The target is HipB, a type II toxin-antitoxin system antitoxin from Gammaproteobacteria.

Target sequence: MIYSPKQLANQLLLIRTKNNWTQQDIAAKAGVKQATISNFENDPERCQLQTVFKIMQALQVHMQVSDTALNTMSDEDSW

Starting nanobody, numbered sequentially along the chain: QVQLQESGGGLVQPGGSLRLSCAASGSISSIQAMGWYRQPPGKQREWVATILRSGSIKYADSVKGRFAISRDNAKNTVYLQMNDLKPEDTAVYYCNAFEGNSRSWGQGTQVTVSS

Backbone model:
């Protein structure tokens, strides 16, 4: 589970690197400068949310939002 | 510039274990992530495991529970402990490193799992 911008950036970095993509590859797909990807990876707390969604789209991932109180029905918890 | 040197490959029987090492040298202070890929005979290179500078780790589903990636920061070395090896794990294993907009690869080490 993700609880902070830093945790999100780590997960997105794992996805970028497992797919052998450079920062430039993702910047081009997201429509941002390479420095924007670098800044997000180093200091995600300063990144605008709109930019974070562009990066996620370029990495071919999406966000799911769960209400933890309502998500207690799973024995194997997706957490 | 980062240079990567893999070692630890070899021939092992099914169910056996090997530990691969990847020593990093050169301009290593900016490395964000190191990991392992493998190329089985006649197939494309596939991702195995990654460890971030932060310590976060991810594994391919096919190796979860059998392989463990770890890092010794004092030696600038990443390890891949491979247990319960199967014939389908036979491949050339490559270490890589990501540093900003750059990637570096080692030359690879052969792992063969065969009776």
């Amino acid at each position: 589970m993700i609880y902070s911008p830093k945790q999100l950036a780590n997960q997105l970095l794992l996805i970028r690197t497992k797919n052998n993509w450079t920062q430039q590859d993702i910047a081009a797909k997201a429509g941002v400068k390479q420095a924007t990807i670098s800044n997000f990876e180093n200091d995600p707390e300063r990144c605008q949310l709109q930019t974070v969604f562009k990066i996620m789209q370029a990495l071919q991932v999406h966000m799911q939002v769960s209400d933890t109180a309502l998500n207690t029905m799973s024995d194997e918890d997706s957490w | 510039q980062v240079q990567l040197q893999e070692s630890g490959g070899g021939l092992v029987q099914p169910g056996g274990s090997l530990r691969l090492s990847c020593a990093a040298s050169g301009s290593i202070s900016s490395i964000q992530a190191m990991g392992w890929y493998r190329q089985p005979p006649g197939k494309q290179r596939e991702w195995v495991a990654t460890i971030l500078r932060s310590g976060s780790i991810k594994y391919a589903d096919s190796v979860k529970g059998r392989f463990a990636i770890s890092r010794d920061n004092a030696k600038n070395t990443v390890y891949l402990q491979m247990n319960d090896l199967k014939p389908e794990d036979t491949a050339v294993y490559y270490c890589n490193a990501f540093e900003g907009n750059s990637r570096s690869w080692g030359q690879g080490t052969q792992v063969t799992v065969s009776s």

Every structure and every effect on binding described here comes from computation, not experiment.

## Mutant 1

Does G100S/R103Q reduce the binder's affinity for the target?

Prediction: Yes, affinity seems to fall sharply.

In the binder's CDR3, G100 only grazes the target, while R103 hydrogen-bonds to target N20 and rests against N20 and T22. Glutamine is shorter and uncharged, and serine restricts a flexible backbone. Either could matter, but the mutant has no reliable pose to inspect.

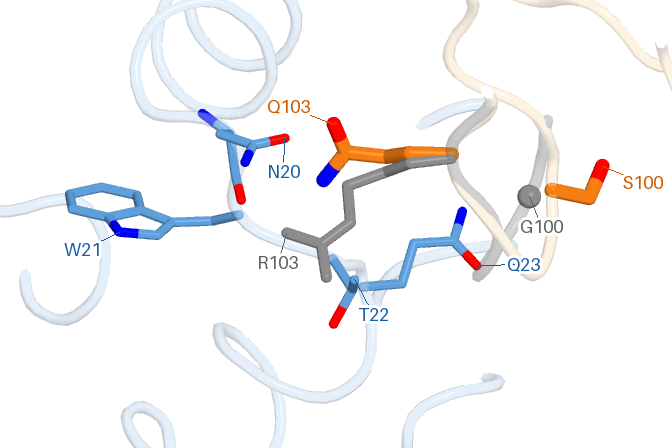
G100S/R103Q laid onto the earlier pose near target N20, T22 and Q23, with old side chains gray, new ones orange and target residues blue. Here and below, any dashes link polar atoms that lie close in one sampled model; some don't hold up in repeat predictions, and the text doesn't count them.

## Mutant 2

Which binds the target more tightly, N101H/R103Y or the running best?

Prediction: The running best, by a wide margin.

The binder's N101, also in CDR3, hydrogen-bonds to the backbone of target Q23 and Q24. Rigid rings at 101 and 103 may fit this polar patch poorly, though the mutant cannot be placed with confidence.

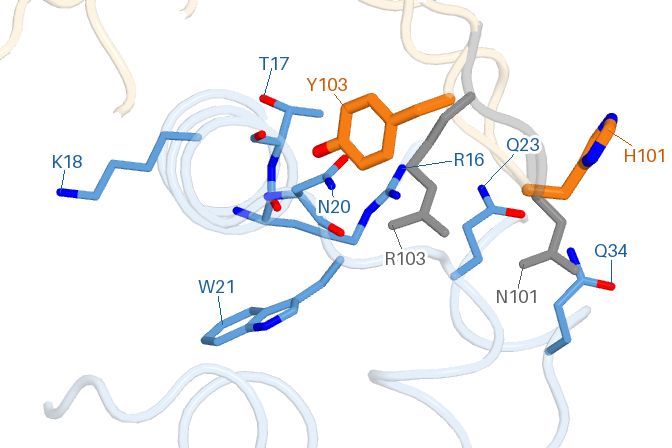
N101H/R103Y laid onto the earlier pose near target N20, Q23 and Q34.

## Mutant 3

Is T50S/R103Y worse at binding than the running best?

Prediction: Yes, much worse.

Serine removes a methyl group from CDR2's T50, which sits against target L14. Again no dependable pose emerges. R103Y is shared with mutant 2, making it a suspect, although it is never tested alone.

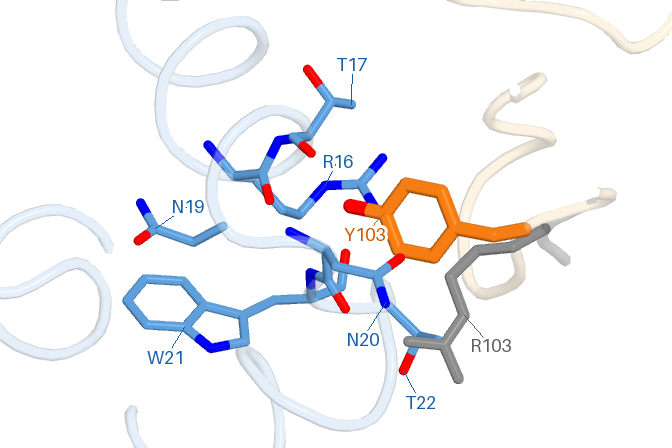
R103Y laid onto the earlier pose near target N20, W21 and T22.

## Mutant 4

How does K58M/R103K alter the interaction with the target?

Prediction: The interaction is enhanced.

In CDR2, K58 lies against target L14 and K18, placing two positive charges close together. Methionine keeps both contacts without the charge, plausibly relieving repulsion. The binder's K103 preserves arginine's contacts with target N20 and T22. This mutant becomes the running best.

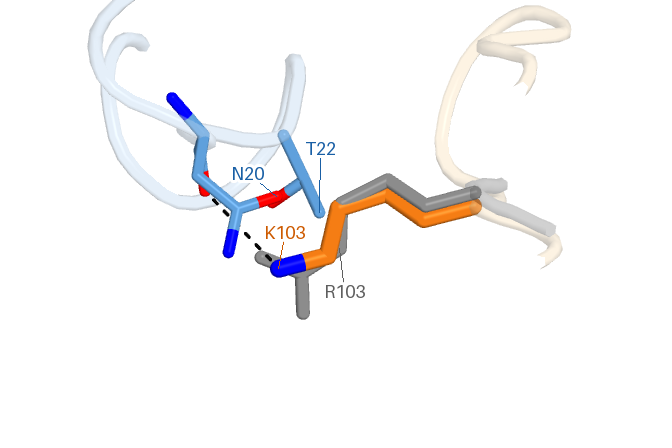
R103K beside target N20 and T22.

## Mutant 5

Does S56G/G100S weaken binding?

Prediction: Yes, affinity seems to drop steeply.

CDR2 position 56 has little contact with the target as either serine or glycine. The binder's S100 gains a backbone hydrogen bond with target Q23, but its neighbour N101 loses one to that residue. This exchange hardly explains so large a loss.

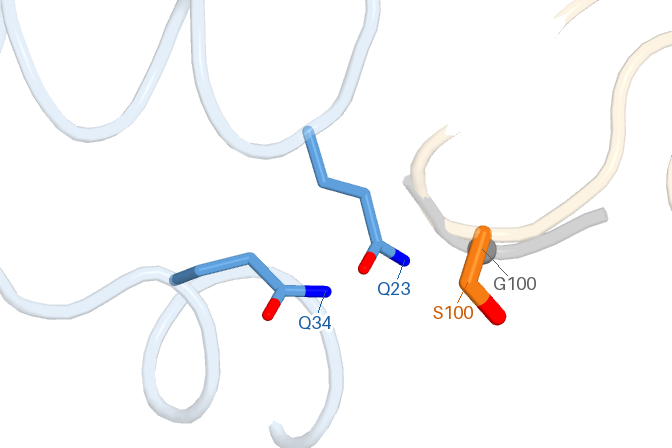
G100S beside target Q23 and Q34.

## Mutant 6

Between Q32E/N101R and the running best, which binds more tightly?

Prediction: The running best, by far.

In CDR1, Q32 hydrogen-bonds to target R16 and E41 and touches L13. Glutamate forms a salt bridge with R16, but loses L13 and sits near the like-charged E41. Arginine at binder 101 contacts target Q34 while giving up asparagine's hydrogen bonds to T22, Q23 and Q24, perhaps because it is too long.

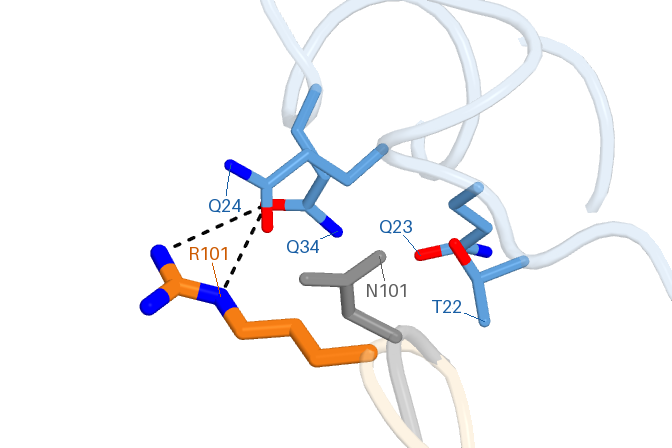
N101R beside target T22, Q23, Q24 and Q34.

## Mutant 7

Is N101D/K103Q a poorer binder than the running best?

Prediction: Yes, it is poorer.

The binder's D101 keeps asparagine's contacts. Q103 still hydrogen-bonds to target N20 but no longer packs against N20 or T22, while framework Y37 and W105 pick up contacts with N20. The lost packing or the more negative CDR3 may be responsible.

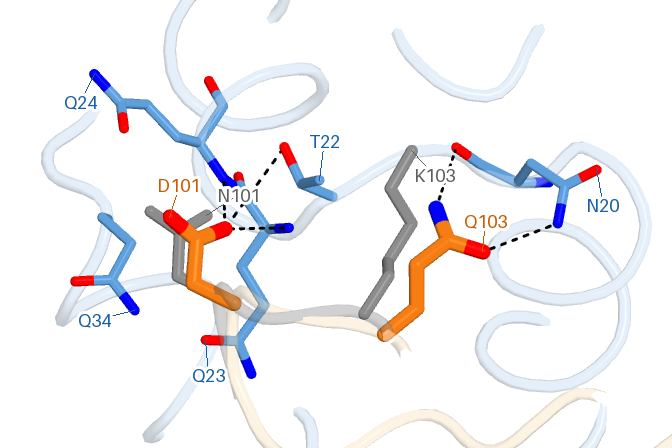
N101D/K103Q beside target N20, T22, Q23 and Q24.

## Mutant 8

What does S54R/G100E do to the interaction?

Prediction: It is greatly diminished.

In CDR2, R54 keeps serine's hydrogen bond to target N10 and adds one to the backbone of E41. The binder's E100 bonds to target Q23, S38 and N42, while N101 loses a bond to Q23's backbone. The added contacts do not explain the outcome, though burying charged groups can cost more than their bonds repay.

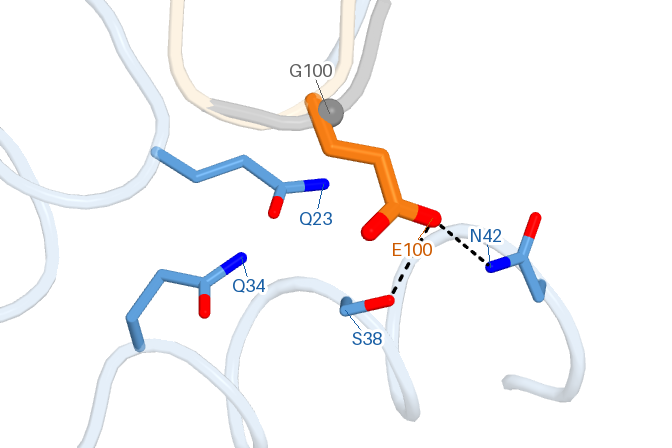
G100E beside target Q23, S38 and N42.

## Mutant 9

Does L52F/N101S lower affinity for the target?

Prediction: Yes, affinity seems much lower.

CDR2's L52 nestles against N10, L13 and L14 on a target helix, where phenylalanine may be too bulky. Serine shortens the polar side chain at binder 101. Without a trustworthy pose, the two effects cannot be separated.

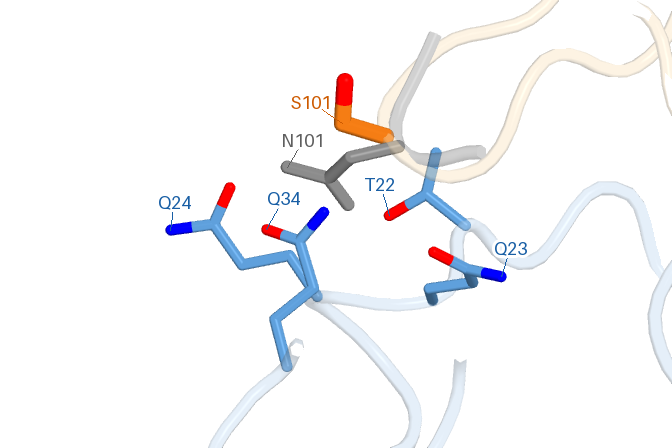
N101S beside target T22, Q23, Q24 and Q34.

## Mutant 10

Which holds the target more tightly, S54R/N101P or the running best?

Prediction: The running best, by a long way.

This time the binder's R54 loses the hydrogen bond to target N10. P101, unable to donate hydrogen bonds, merely brushes the target, and M58 slips off target K18. New contacts from binder G100 and W105 apparently cannot compensate.

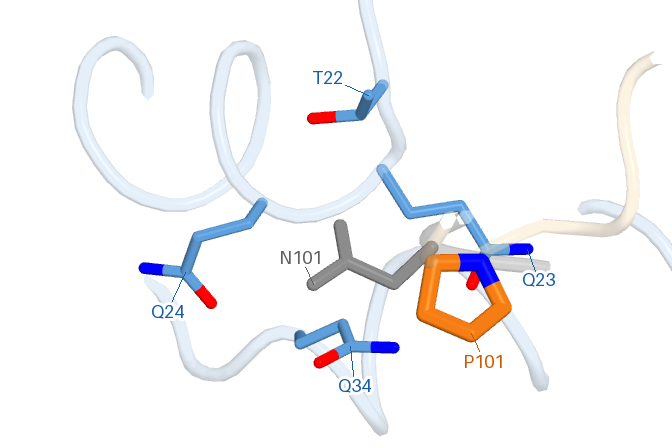
N101P beside target T22, Q23 and Q34.

## Mutant 11

Does L52F/N101V bind worse than the running best?

Prediction: Yes, far worse.

Valine's side chain cannot make the hydrogen bonds of binder N101, and phenylalanine again replaces the leucine facing the target helix. No convincing pose is found. L52F recurs from mutant 9, consistent with crowding at 52 without proving it.

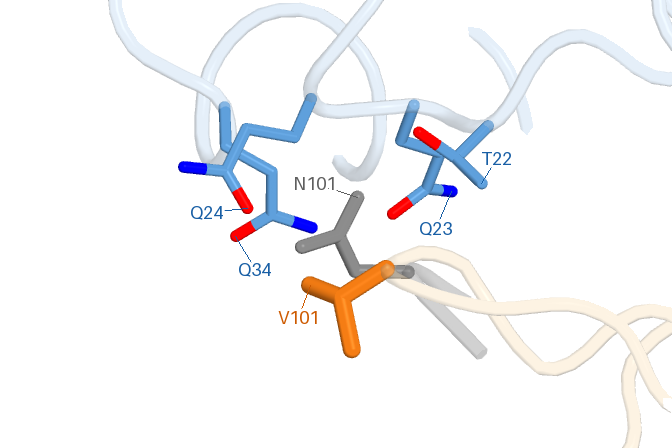
N101V beside target T22, Q23, Q24 and Q34.

## Mutant 12

How does Q32E/M58Y change the interaction?

Prediction: It is strengthened.

The binder's E32 forms a salt bridge with target R16 and now keeps its contact with L13, although E41 remains close. Y58 rests on target L14 but leaves K18. Elsewhere, binder W47, R53 and F98 gain contacts with target L14, N42 and W21 respectively, while Y37, L52 and S54 each lose one.

Q32E also appears in mutant 6, so its partner substitution seems to matter. Both changes are carried forward.

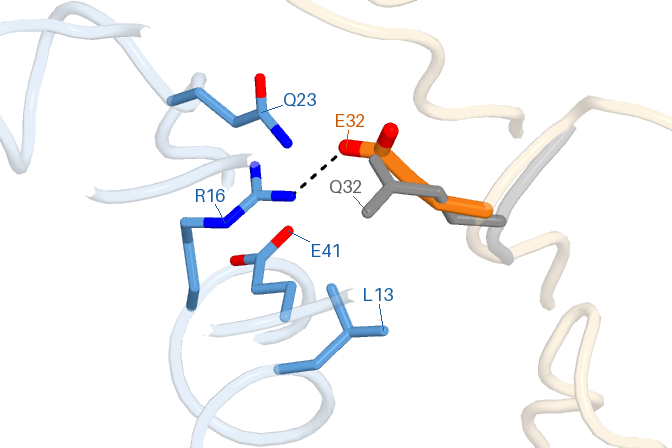
Q32E beside target L13, R16 and E41.

## Mutant 13

Does L52A/K103S reduce affinity?

Prediction: Yes, it seems to fall a great deal.

The binder's L52 covers target N10 and L13, and K103 reaches N20 and T22. Shortening both probably strips packing from two separate patches, though the mutant's pose is too uncertain to confirm this.

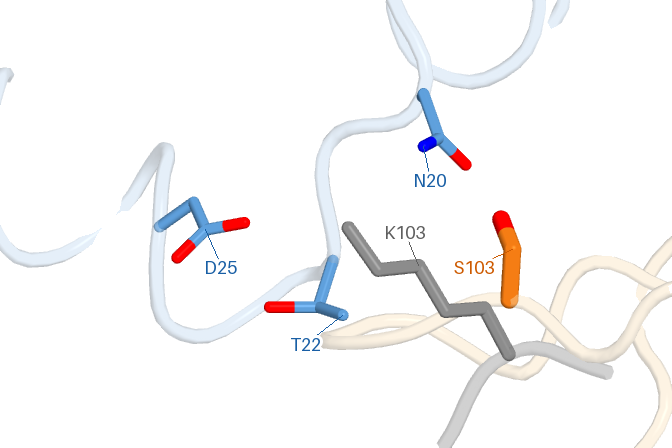
K103S laid onto the earlier pose near target N20, T22 and D25.

## Mutant 14

Which is the tighter binder, Y58D/F98R or the running best?

Prediction: The running best, by a large margin.

The binder's Y58 lies on target L14, and CDR3's F98 lies against T17, N20 and W21. Charged side chains are probably poor replacements for these packing rings. No reliable pose results.

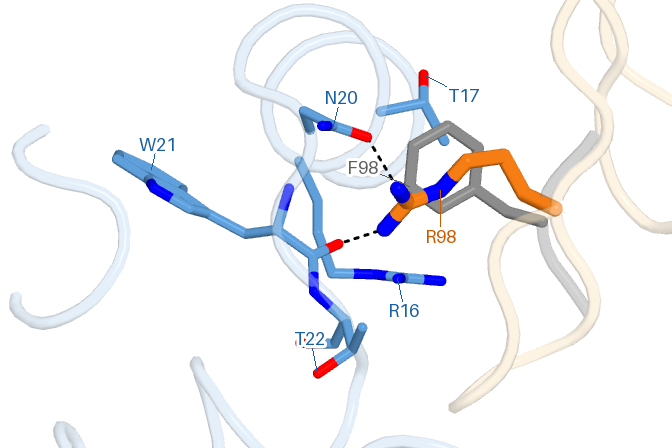
F98R beside target T17, N20 and W21.

## Mutant 15

Is E32D/K103I worse at binding than the running best?

Prediction: Yes, much worse.

Aspartate keeps the charge at binder 32 but has less reach toward target R16. Isoleucine at 103 cannot supply lysine's hydrogen bond to the backbone of target N20. Both explanations are tentative, since the mutant cannot be confidently placed.

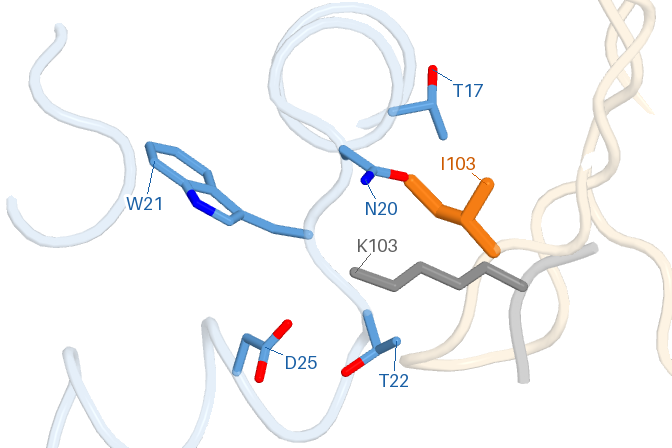
K103I laid onto the earlier pose near target N20 and T22.

## Mutant 16

How does S56Y/F98S affect the interaction?

Prediction: It is severely weakened.

In the running best, S56 hydrogen-bonds to target N10. Tyrosine may crowd that spot, while serine at binder 98 removes the ring lying against target T17, N20 and W21. The pose is again undetermined.

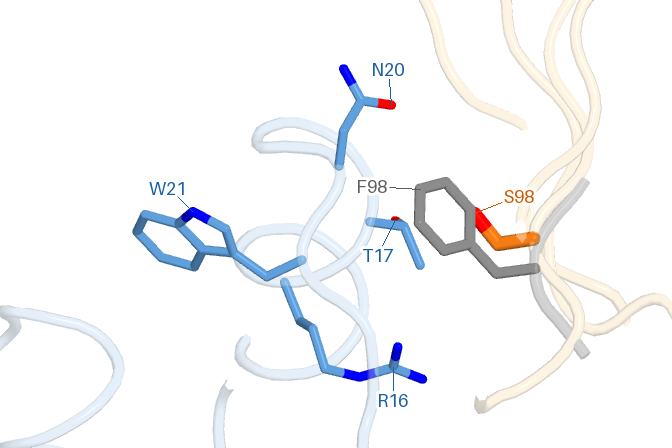
F98S beside target T17, N20 and W21.

## Mutant 17

Does I31L/N101S reduce affinity for the target?

Prediction: No, affinity seems to increase.

CDR1 position 31 makes no steady target contact before or after. The binder's S101 still touches target Q24, but loses the hydrogen bond to its backbone and the contact with Q34. Meanwhile E32 gains a hydrogen bond and packing with target Q23, so the benefit may be indirect.

Serine at 101 is evidently tolerated here, adding to the suspicion of L52F in mutant 9. This mutant becomes the running best.

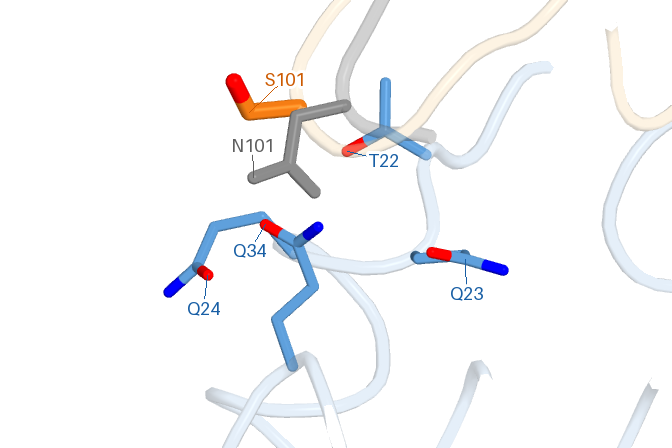
N101S beside target Q23, Q24 and Q34.

## Mutant 18

Which binds more tightly, E32Y/F98Y or the running best?

Prediction: The running best, by far.

The binder's Y32 hydrogen-bonds to target Q23, S38 and N42 but forfeits the salt bridge with R16. Y98 adds hydrogen bonds to target T17 and N20 but leaves W21. Binder S101 and W105 also lose contacts, while S54 and Y58 gain bonds. The new polar contacts apparently do not replace what is lost.

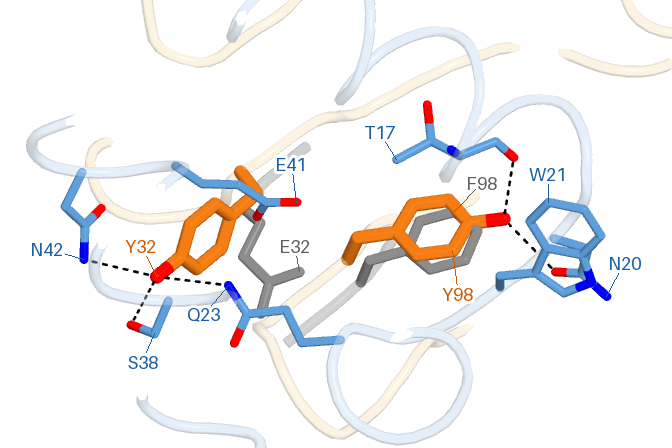
E32Y/F98Y beside target T17, N20, W21, Q23, S38 and N42.

## The final design

Mutant 17 is the overall best, carrying I31L/Q32E/K58Y/N101S/R103K. It has a confidently modelled interface and is predicted to bind far better than the starting nanobody.

Final sequence: QVQLQESGGGLVQPGGSLRLSCAASGSISSLEAMGWYRQPPGKQREWVATILRSGSIYYADSVKGRFAISRDNAKNTVYLQMNDLKPEDTAVYYCNAFEGSSKSWGQGTQVTVSS

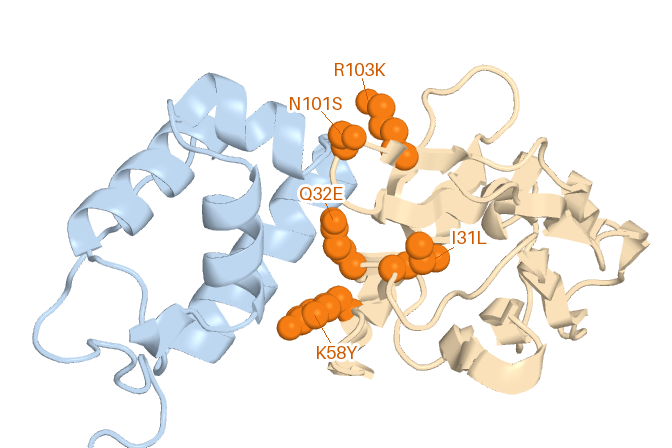
The final complex, with the target pale blue, the binder pale orange and side chains that differ from the start as orange spheres.

## What the target wants

Because substitutions come in pairs, preferences at single positions are inferences. Along the target helix from N10 to K18, the predictions favor hydrophobic packing from binder W47, T50, a medium-sized L52 and an uncharged methionine or tyrosine at 58. Binder Y37, R53 and S56 add hydrogen bonds to target T17, N42 and N10 respectively. At binder 32 they favor glutamate, which reaches both target R16 and Q23.

Around the target's N20 to T22 loop, they favor phenylalanine at binder 98 and a long, positive lysine or arginine at 103, supported by W105. Near target Q23 and Q24, they favor glycine at binder 100 and a small, neutral, polar serine or asparagine at 101.

The predictions argue against resizing L52, replacing F98 or G100, placing arginine at 54, removing the charge at 103, or putting bulky, charged or nonpolar residues at 101. Extra hydrogen bonds alone are no sign of better predicted binding.